We start with an antibody Fv set against a pentatricopeptide repeat-containing protein from maize, its loops spread across the target's helices and an adjoining loop. Every statement about binding rests on a predicted score for the interface, and the structures too are computed rather than measured.

The target sequence: MLENGCTPNLVTYNIMIALQVKARNYCKIVKLYKGMQVAGFHPDKITYIIVMEVLGHCGHQDEAEAVFIEMRCDWDPDELVYGLLVDLWGKAVDVYKALG

The starting design: VH: EVQLLESGGGLVQPGGSLRLSCAASGFTFSEAEMAWVRQAPGKGLEWVSRIGTRNGRTHYADSVKGRFTISRDNSKNTLYLQMNSLRAEDTAVYYCAGTQPYIRYSDDGFELILPGHWGQGTLVTVSS VL: DIQMTQSPSSLSASVGDRVTITCRASQSIYSILAWYQQKPGKAPKLLIYKASNLQTGVPSRFSGSGSGTEFSLTISGLQPDDFATYYCQQTLSDLDTFGQGTKVEIK

Folding the sequences together gives this model.
């Protein structure tokens, strides 16, 4: 028995991220993703997709592209991932056109 | 220090086969995406193939698909390229390349870091 | 598949000049583009990744710009060490396509 109970693992981080998606707590999701990496845990495919979507929702297209580059080495992008990139860029372009 | 050392190049007749190896050191090989890139004499770079890390998925340029097979042995830190049905246009220097992108976090947000590693290349000559 | 077209194919310039090389993608690759330098007889060296991020150890006279389909590599204050061939590469798709290269000759 561990003297301080259980330490967080990848499953724990993914559960916490999923709960924050439900709660629409996007800033917390980014912090959890950072915390996962600092703790030395490697994201799985679902984690990458959630973080990309959250970054896009927050208007951080450049950072979402960075996560895509990191993800591709581990997991092949599928139609959903490429569709997410298209959607992120479409929203950014529409904002600039509206201001034009 | 990161090193990628290719071997297995040489002279081969059309229709023949060769297996290239790339011995890796100085980084965590199992966490790097690996690729082969070739360069015909006096010509530009041509991407040939890549292999992912955890899923092990492979991708090939159309010019080599069905003839070349990329593989990796993480226990030996070695990348391979099996080349079958070789043609004169496969004559090139073959480079081993690898990358392990990661995101560094700061108060300013995400910073992508993209370490890239290249070997010295090995020459494959396909000629009668 | 995504085609990458570089311009010009070659150029000559003097030490101290400002040189710009362009790369065009056949469809949007967002900012998922890298620039490489290759000297004769040597392996390529990564200069810039994600269109504008300067790789560690690369001199600040190198800069990258662009997004979508149009990208540029600029060398401000060309040095003798910059004689090389430069390649762009996209890594958005399953195929990591290179441009055909731009040879920079120093007078």
């Amino acid at each position: 028995m561990l003297e301080n109970g259980c330490t967080p693992n990848l499953v724990t981080y993914n559960i916490m991220i999923a709960l924050q998606v439900k709660a629409r707590n996007y800033c917390k999701i980014v912090k959890l993703y950072k915390g996962m990496q600092v703790a030395g845990f490697h994201p799985d495919k679902i984690t990458y997709i959630i973080v990309m979507e959250v970054l896009g929702h927050c208007g951080h297209q450049d950072e979402a592209e960075a996560v895509f580059i990191e993800m591709r080495c581990d997991w092949d992008p599928d139609e959903l991932v490429y569709g997410l990139l298209v959607d992120l860029w479409g929203k950014a372009v529409d904002v600039y056109k509206a201001l034009g | 220090e990161v090193q990628l050392l290719e071997s297995g190049g040489g002279l081969v007749q059309p229709g023949g086969s060769l297996r290239l190896s790339c011995a890796a050191s100085g980084f965590t090989f199992s966490e790097a995406e690996m690729a082969w890139v070739r360069q015909a004499p006096g010509k530009g770079l041509e991407w040939v193939s890549r292999i992912g890390t955890r899923n092990g998925r492979t991708h090939y340029a159309d010019s080599v698909k069905g003839r070349f097979t990329i593989s990796r042995d993480n226990s030996k830190n070695t990348l391979y390229l099996q080349m079958n049905s070789l043609r004169a246009e496969d004559t090139a220097v073959y480079y081993c390349a690898g990358t392990q992108p990661y995101i560094r976090y700061s108060d300013d947000g995400f910073e992508l870091i993209l370490p890239g590693h290249w070997g010295q290349g090995t020459l494959v000559t396909v000629s009668s | 598949d995504i085609q990458m077209t570089q311009s010009p194919s070659s150029l000559s310039a003097s030490v101290g000049d400002r040189v710009t090389i362009t790369c065009r993608a056949s469809q949007s690759i967002y900012s998922i583009l890298a620039w490489y330098q290759q000297k004769p007889g040597k392996a390529p060296k990564l200069l810039i990744y994600k269109a504008s991020n300067l790789q560690t150890g690369v001199p600040s006279r190198f800069s990258g710009s662009g997004s979508g389909t149009e990208f540029s590599l600029t060398i401000s204050g060309l040095q003798p060490d910059d004689f090389a061939t430069y390649y762009c590469q996209q890594t958005l798709s399953d195929l990591d396509t290179f441009g055909q290269g731009t040879k920079v000759e120093i007078k």

Numbering runs sequentially along each chain. Antibody residues carry VH or VL, and unlabelled residues are the target's.

In the middle, Arg72 forms salt bridges with VH Glu33 and VL Asp96, with the like-charged VH Arg50 close by. CDR-H2 follows the stretch from Cys73 to Asp76. CDR-H3 lies across the helices, with VH Pro101, VH Ile103, VH Tyr105 and VH Phe110 against their surface. On the other flank, VL Tyr30 rests on Leu85 and Trp89, and VL Lys50 pairs with Asp62. Each mutant is compared with the working design, the best so far.

We begin with VH Asp108Gly, which is predicted to destabilize the complex greatly. The aspartate has no steady contact with the target, and the mutant has no reliable pose, so the contacts offer no explanation.

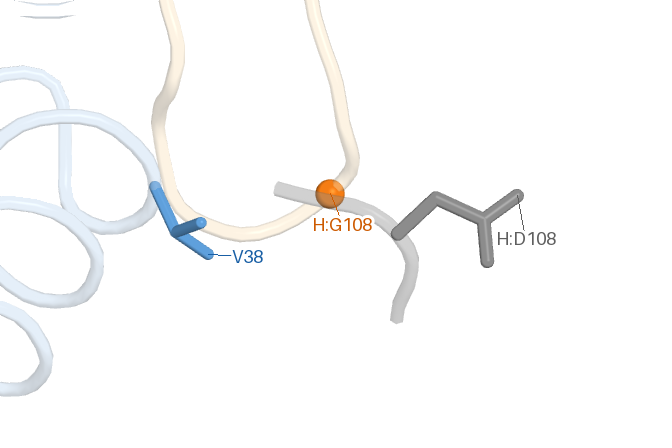
VH Asp108Gly is overlaid on the starting pose near Val38, with the old side chain gray, the new one orange and target residues blue. These views use one predicted model apiece and draw its polar contacts as dashes; only those that persist from model to model count as bonds in the text.

VL Tyr30Asp is far inferior by the score. The tyrosine lies against Leu85 and Trp89, whereas the mutant cannot be placed with confidence. A short, charged side chain is presumably a poor cover for this hydrophobic patch.

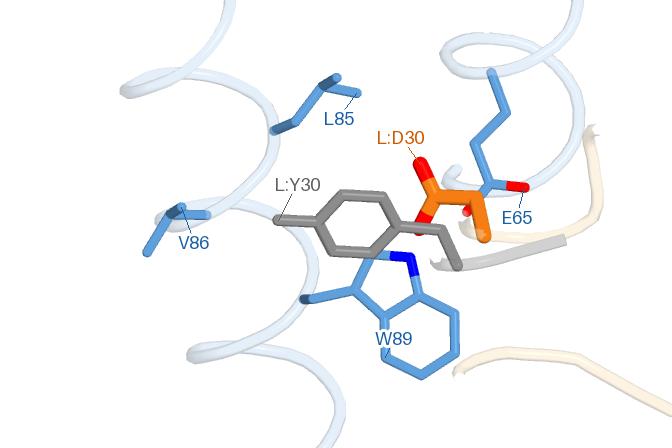
VL Tyr30Asp is overlaid on the starting pose with Glu65, Leu85, Val86 and Trp89.

The pair VH Arg50Glu + VL Lys50Arg is computed to be highly unfavorable. On paper, glutamate relieves the repulsion with Arg72, and arginine could inherit the lysine's salt bridge to Asp62. But the original side chains also pack, VH Arg50 against Arg72 and VL Lys50 against Ala66 and Ile69. No trustworthy pose emerges, and we cannot say which mutation is responsible.

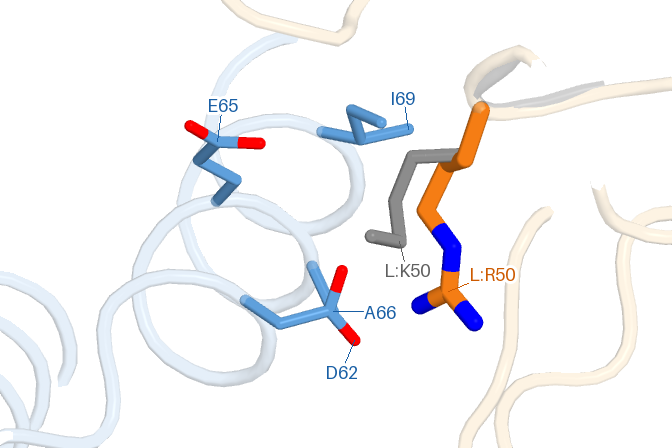
VL Lys50Arg is overlaid on the starting pose with Asp62, Glu65, Ala66 and Ile69.

With VH Glu33Arg + VH Pro101Thr, the prediction is severe destabilization, and the pose is uncertain. The first mutation replaces a salt-bridge partner of Arg72 with a like charge. The second removes a rigid ring lying on Ile69, Glu70 and Cys73. Either could plausibly do the damage.

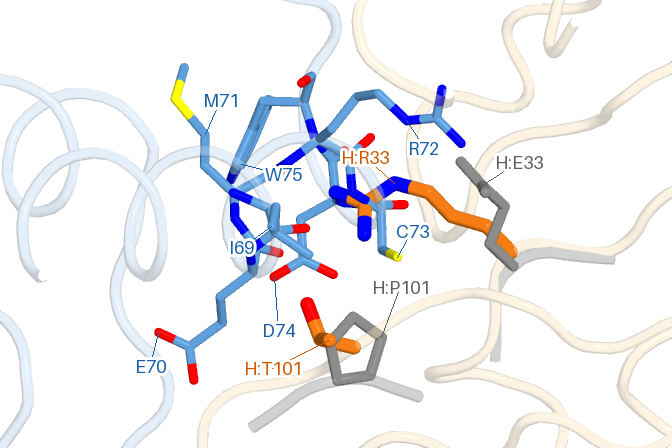
VH Glu33Arg + VH Pro101Thr is overlaid on the starting pose beside Ile69 through Trp75.

Next comes VH Tyr102Arg + VH Tyr105Phe, which is superior by the score. VH position 102 only grazes Glu70, before and after. The phenylalanine keeps the tyrosine's contacts with Tyr33 and Lys34 and also reaches Val30 and Gln37, while VH Phe110 lets go of Tyr33. Losing the hydroxyl may let the ring settle better, though the arginine could contribute too. This becomes the working design.

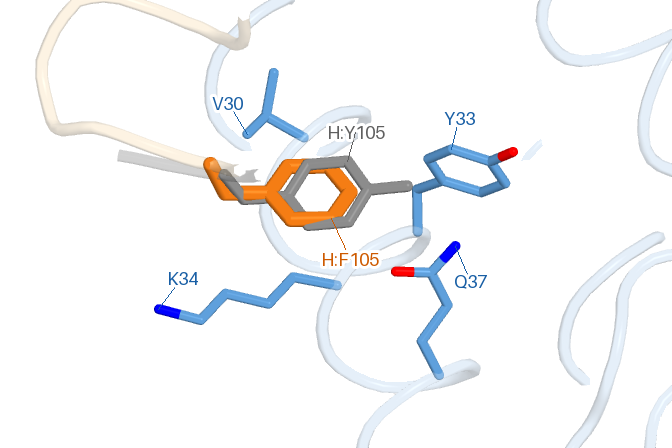
VH Tyr105Phe is shown with Val30, Tyr33, Lys34 and Gln37.

VH Phe105Asn + VH Phe110Arg is computed to be unfavorable. The asparagine hydrogen-bonds to Gln37 but leaves Val30 and Tyr33. The arginine merely brushes Ala66, giving up the ring's packing against Val30, Leu55, Glu63 and Val67. The polar contacts gained apparently cannot pay for the hydrophobic surface uncovered.

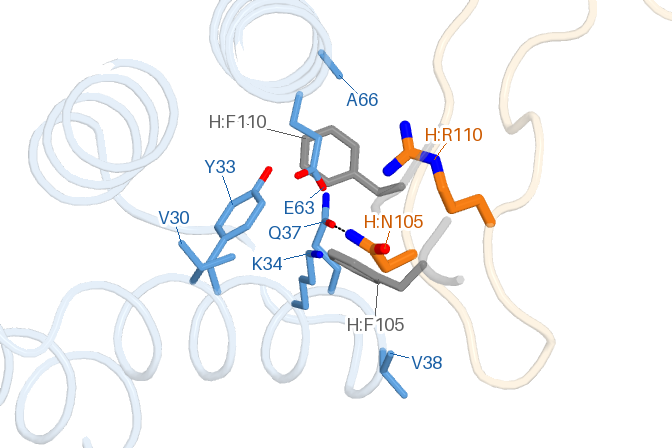
VH Phe105Asn + VH Phe110Arg is shown with Val30, Tyr33, Lys34, Gln37, Glu63 and Ala66.

In the light chain, VL Tyr30Phe + VL Ser93Gly + VL Leu95Arg is predicted to stabilize the complex. The phenylalanine adds Val86 to the Leu85 and Trp89 patch, consistent with a preference for a nonpolar ring there. The glycine preserves the backbone hydrogen bond to Arg72, and VL position 95 makes no lasting contact either way. The ring is a tempting explanation, but it is not tested alone. We carry all three forward.

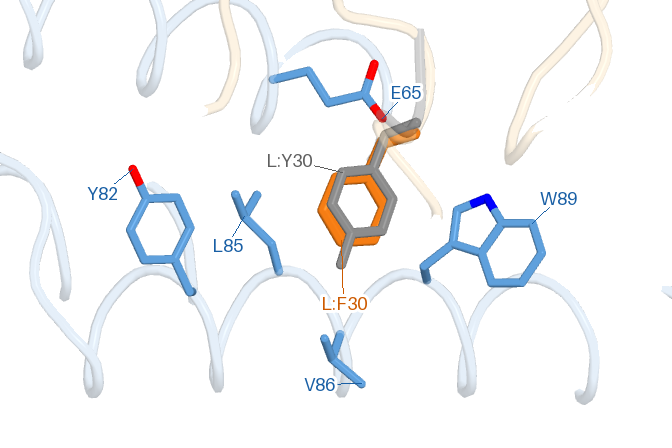
VL Tyr30Phe is shown with Glu65, Tyr82, Leu85, Val86 and Trp89.

The mutant VH Glu33Asp + VH Arg50Tyr + VH Phe105Leu scores as far inferior. Aspartate, a carbon shorter than glutamate, loses the salt bridge to Arg72, and the tyrosine bonds to that residue's backbone. The leucine trades Gln37 for Glu63 and Val67. The whole pose shifts, pulling VH Pro101 off Ile69 and Cys73 and bringing the positive VH Arg57 near Arg72. The lost salt bridge is one suspect among several.

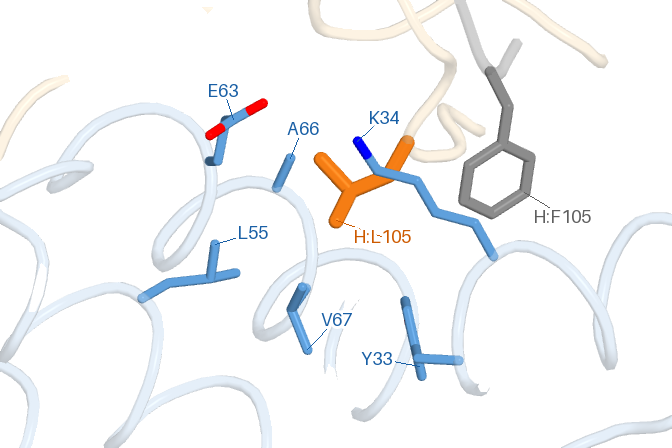
VH Phe105Leu is shown with Tyr33, Lys34, Leu55, Glu63, Ala66 and Val67, the earlier binder overlaid on the new pose.

We return to VH Asp108Gly, and on this background it is computed to be favorable. Aspartate and glycine both make a backbone hydrogen bond to Tyr26. The new contacts appear in CDR-H2, where VH Asn55 and VH Gly56 form backbone-to-backbone bonds with Asp74. The local contacts do not explain the gain, but we see that one mutation can score in opposite directions on different backgrounds. The glycine joins the working design.

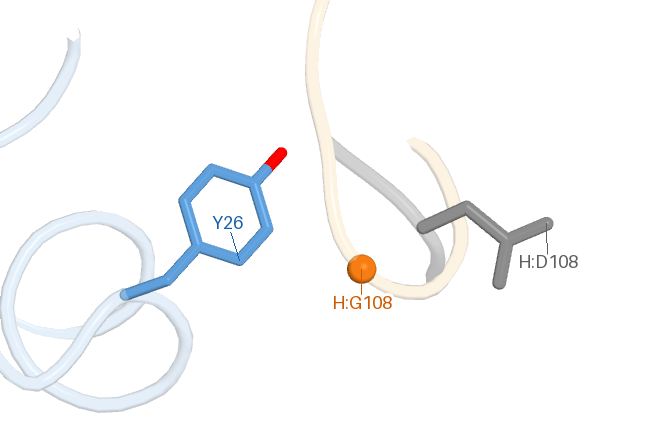
VH Asp108Gly is shown beside Tyr26.

VL Asp94Gln is predicted to destabilize the complex. Both side chains hardly touch Tyr82, so nothing local accounts for this. The newly gained CDR-H2 bonds to Asp74 disappear, though any link to this mutation is indirect.

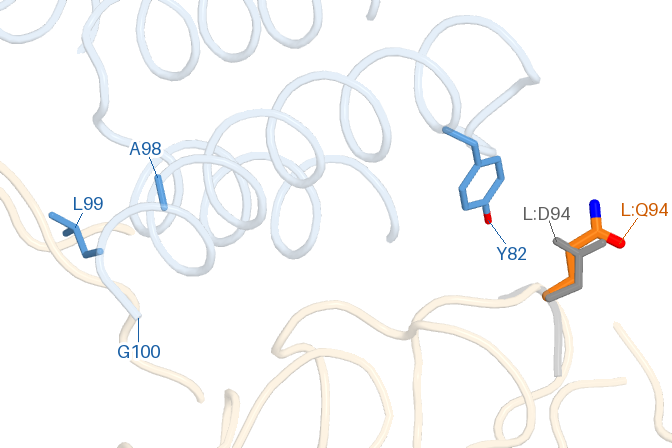
VL Asp94Gln is shown with Tyr82, Ala98, Leu99 and Gly100.

VH Thr53Ala + VH Phe110Leu leaves the score about level. Alanine loses the side-chain hydrogen bond to Cys73 but keeps the backbone bond and the packing. Leucine stays on Glu63 and Val67 while releasing Val30 and Leu55, and VH Arg57 gains a salt bridge to Asp76. Smaller nonpolar side chains seem tolerated here, but we keep the working design.

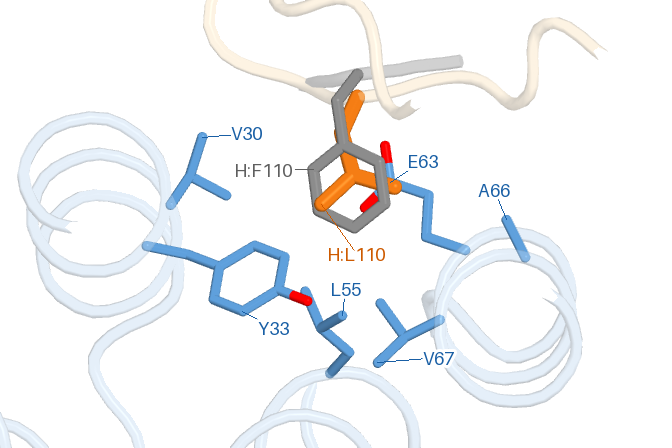
VH Phe110Leu is shown with Val30, Tyr33, Leu55, Glu63, Ala66 and Val67.

On its own, VH Gly52His is inferior by the score. Glycine scarcely meets Cys73, while histidine packs along Cys73 through Asp76 and hydrogen-bonds to Asp76 and the backbone of Asp74. Meanwhile VH Asn55 leaves Trp75 and rearranges its bonding to Asp74. The ring may crowd the two loops, so that its added contacts come at a cost.

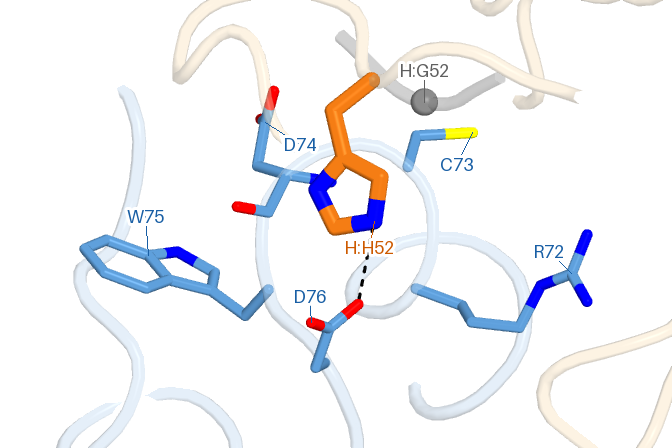
VH Gly52His is shown beside Arg72 through Asp76.

For VH Gly108Ser + VH Phe110Leu, predicted stability is essentially unchanged. The serine loses the backbone bond to Tyr26, and the leucine contacts only Glu63. VH Asn55 leaves Trp75 and changes its bonding to Asp74 here as well, so those changes alone probably do not explain the histidine's penalty. The working design stands.

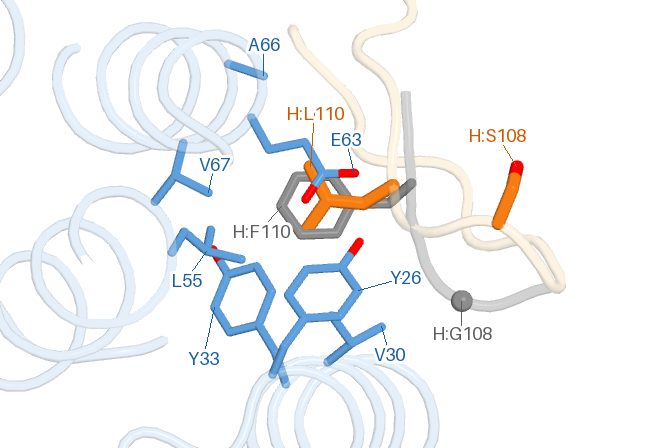
VH Gly108Ser + VH Phe110Leu is shown with Tyr26, Val30, Leu55, Glu63 and Val67.

The combination VH Gly52His + VH Arg57Ala is computed to be unfavorable. Histidine lies along Asp74 through Asp76 and bonds to Asp76, while the alanine gives up the arginine's packing and backbone bond to that aspartate. Trimming this neighbor does not rescue the histidine.

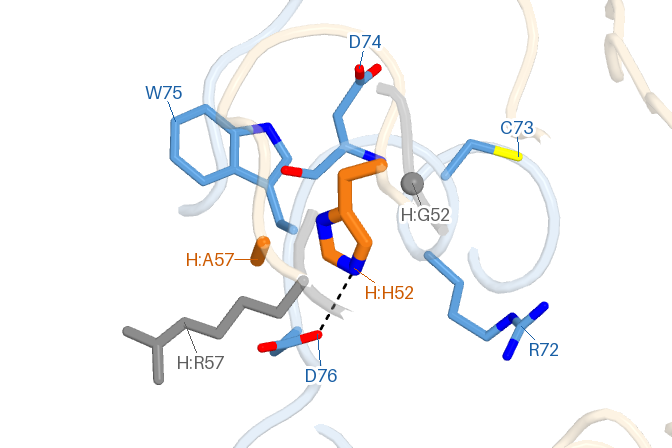
VH Gly52His + VH Arg57Ala is shown beside Arg72 through Asp76.

VH Gly52His + VH Pro101Ala + VL Asp94Gln is predicted to destabilize the complex sharply. Histidine bonds to Asp76 and the backbones of Arg72 and Cys73, and the glutamine drifts from Tyr82. Alanine just skims Ile69, where proline covers Ile69, Glu70 and Cys73. The histidine and glutamine are each unfavorable alone, and the lost packing may add to their cost.

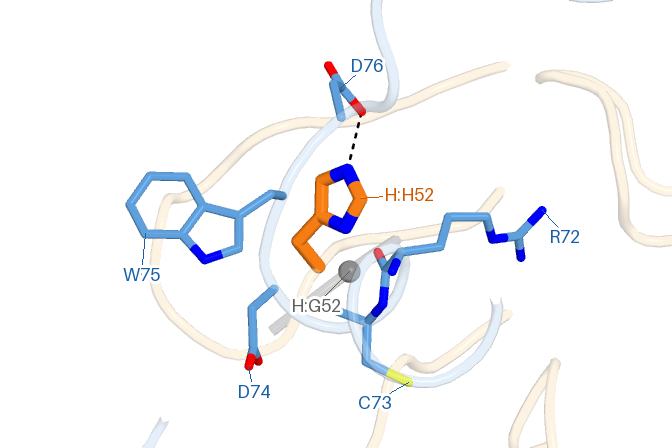
VH Gly52His is shown with Arg72, Cys73, Asp74, Trp75 and Asp76.

VH Pro101Ala + VL Thr91Leu + VL Leu92Phe comes out inferior by the score. The leucine adds packing against Arg72, and the phenylalanine reaches Leu85 but loses the backbone bond to Tyr82. Alanine holds only Ile69. Every mutant lacking the proline scores lower, which suggests that it matters, although it is never changed alone.

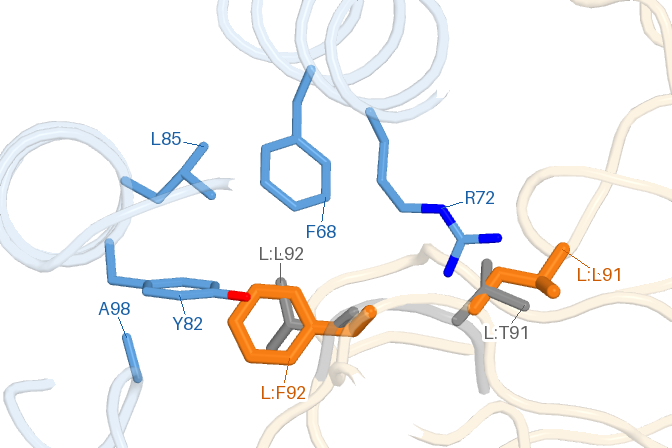
VL Thr91Leu + VL Leu92Phe is shown with Phe68, Arg72, Tyr82, Leu85 and Ala98.

The best design overall therefore carries VH Tyr102Arg + VH Tyr105Phe + VH Asp108Gly + VL Tyr30Phe + VL Ser93Gly + VL Leu95Arg. It is far superior to the start by the score, and its interface is modelled with confidence.

Its sequence: VH: EVQLLESGGGLVQPGGSLRLSCAASGFTFSEAEMAWVRQAPGKGLEWVSRIGTRNGRTHYADSVKGRFTISRDNSKNTLYLQMNSLRAEDTAVYYCAGTQPRIRFSDGGFELILPGHWGQGTLVTVSS VL: DIQMTQSPSSLSASVGDRVTITCRASQSIFSILAWYQQKPGKAPKLLIYKASNLQTGVPSRFSGSGSGTEFSLTISGLQPDDFATYYCQQTLGDRDTFGQGTKVEIK

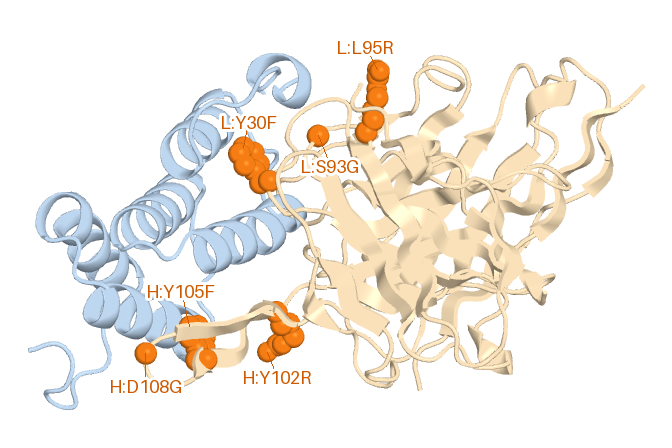
The whole final complex is shown with the target pale blue, the antibody pale orange and the changed side chains as orange spheres.

So what does this target want? The predictions favor nonpolar rings on either flank: phenylalanine at VL position 30 over Leu85, Val86 and Trp89, and at VH position 105 against Tyr33 and Lys34. VH position 110 appears to suit a hydrophobic side chain, with leucine doing about as well as phenylalanine. In the center, the favored design holds Arg72 between VH Glu33 and VL Asp96, pairs VL Lys50 with Asp62, and keeps VH Pro101 on the helix, though none of these is tested alone. Glycine is favored at VH position 52, beside the target's loop, and aspartate at VL position 94. Glycine at VH position 108 helps only on the later background.

The predictions argue against polar or charged side chains on the hydrophobic patches, against bulk at VH position 52, and against mutants that shorten or reverse VH Glu33. They also caution against assuming that added contacts, or the removal of an apparent charge repulsion, will make a better design.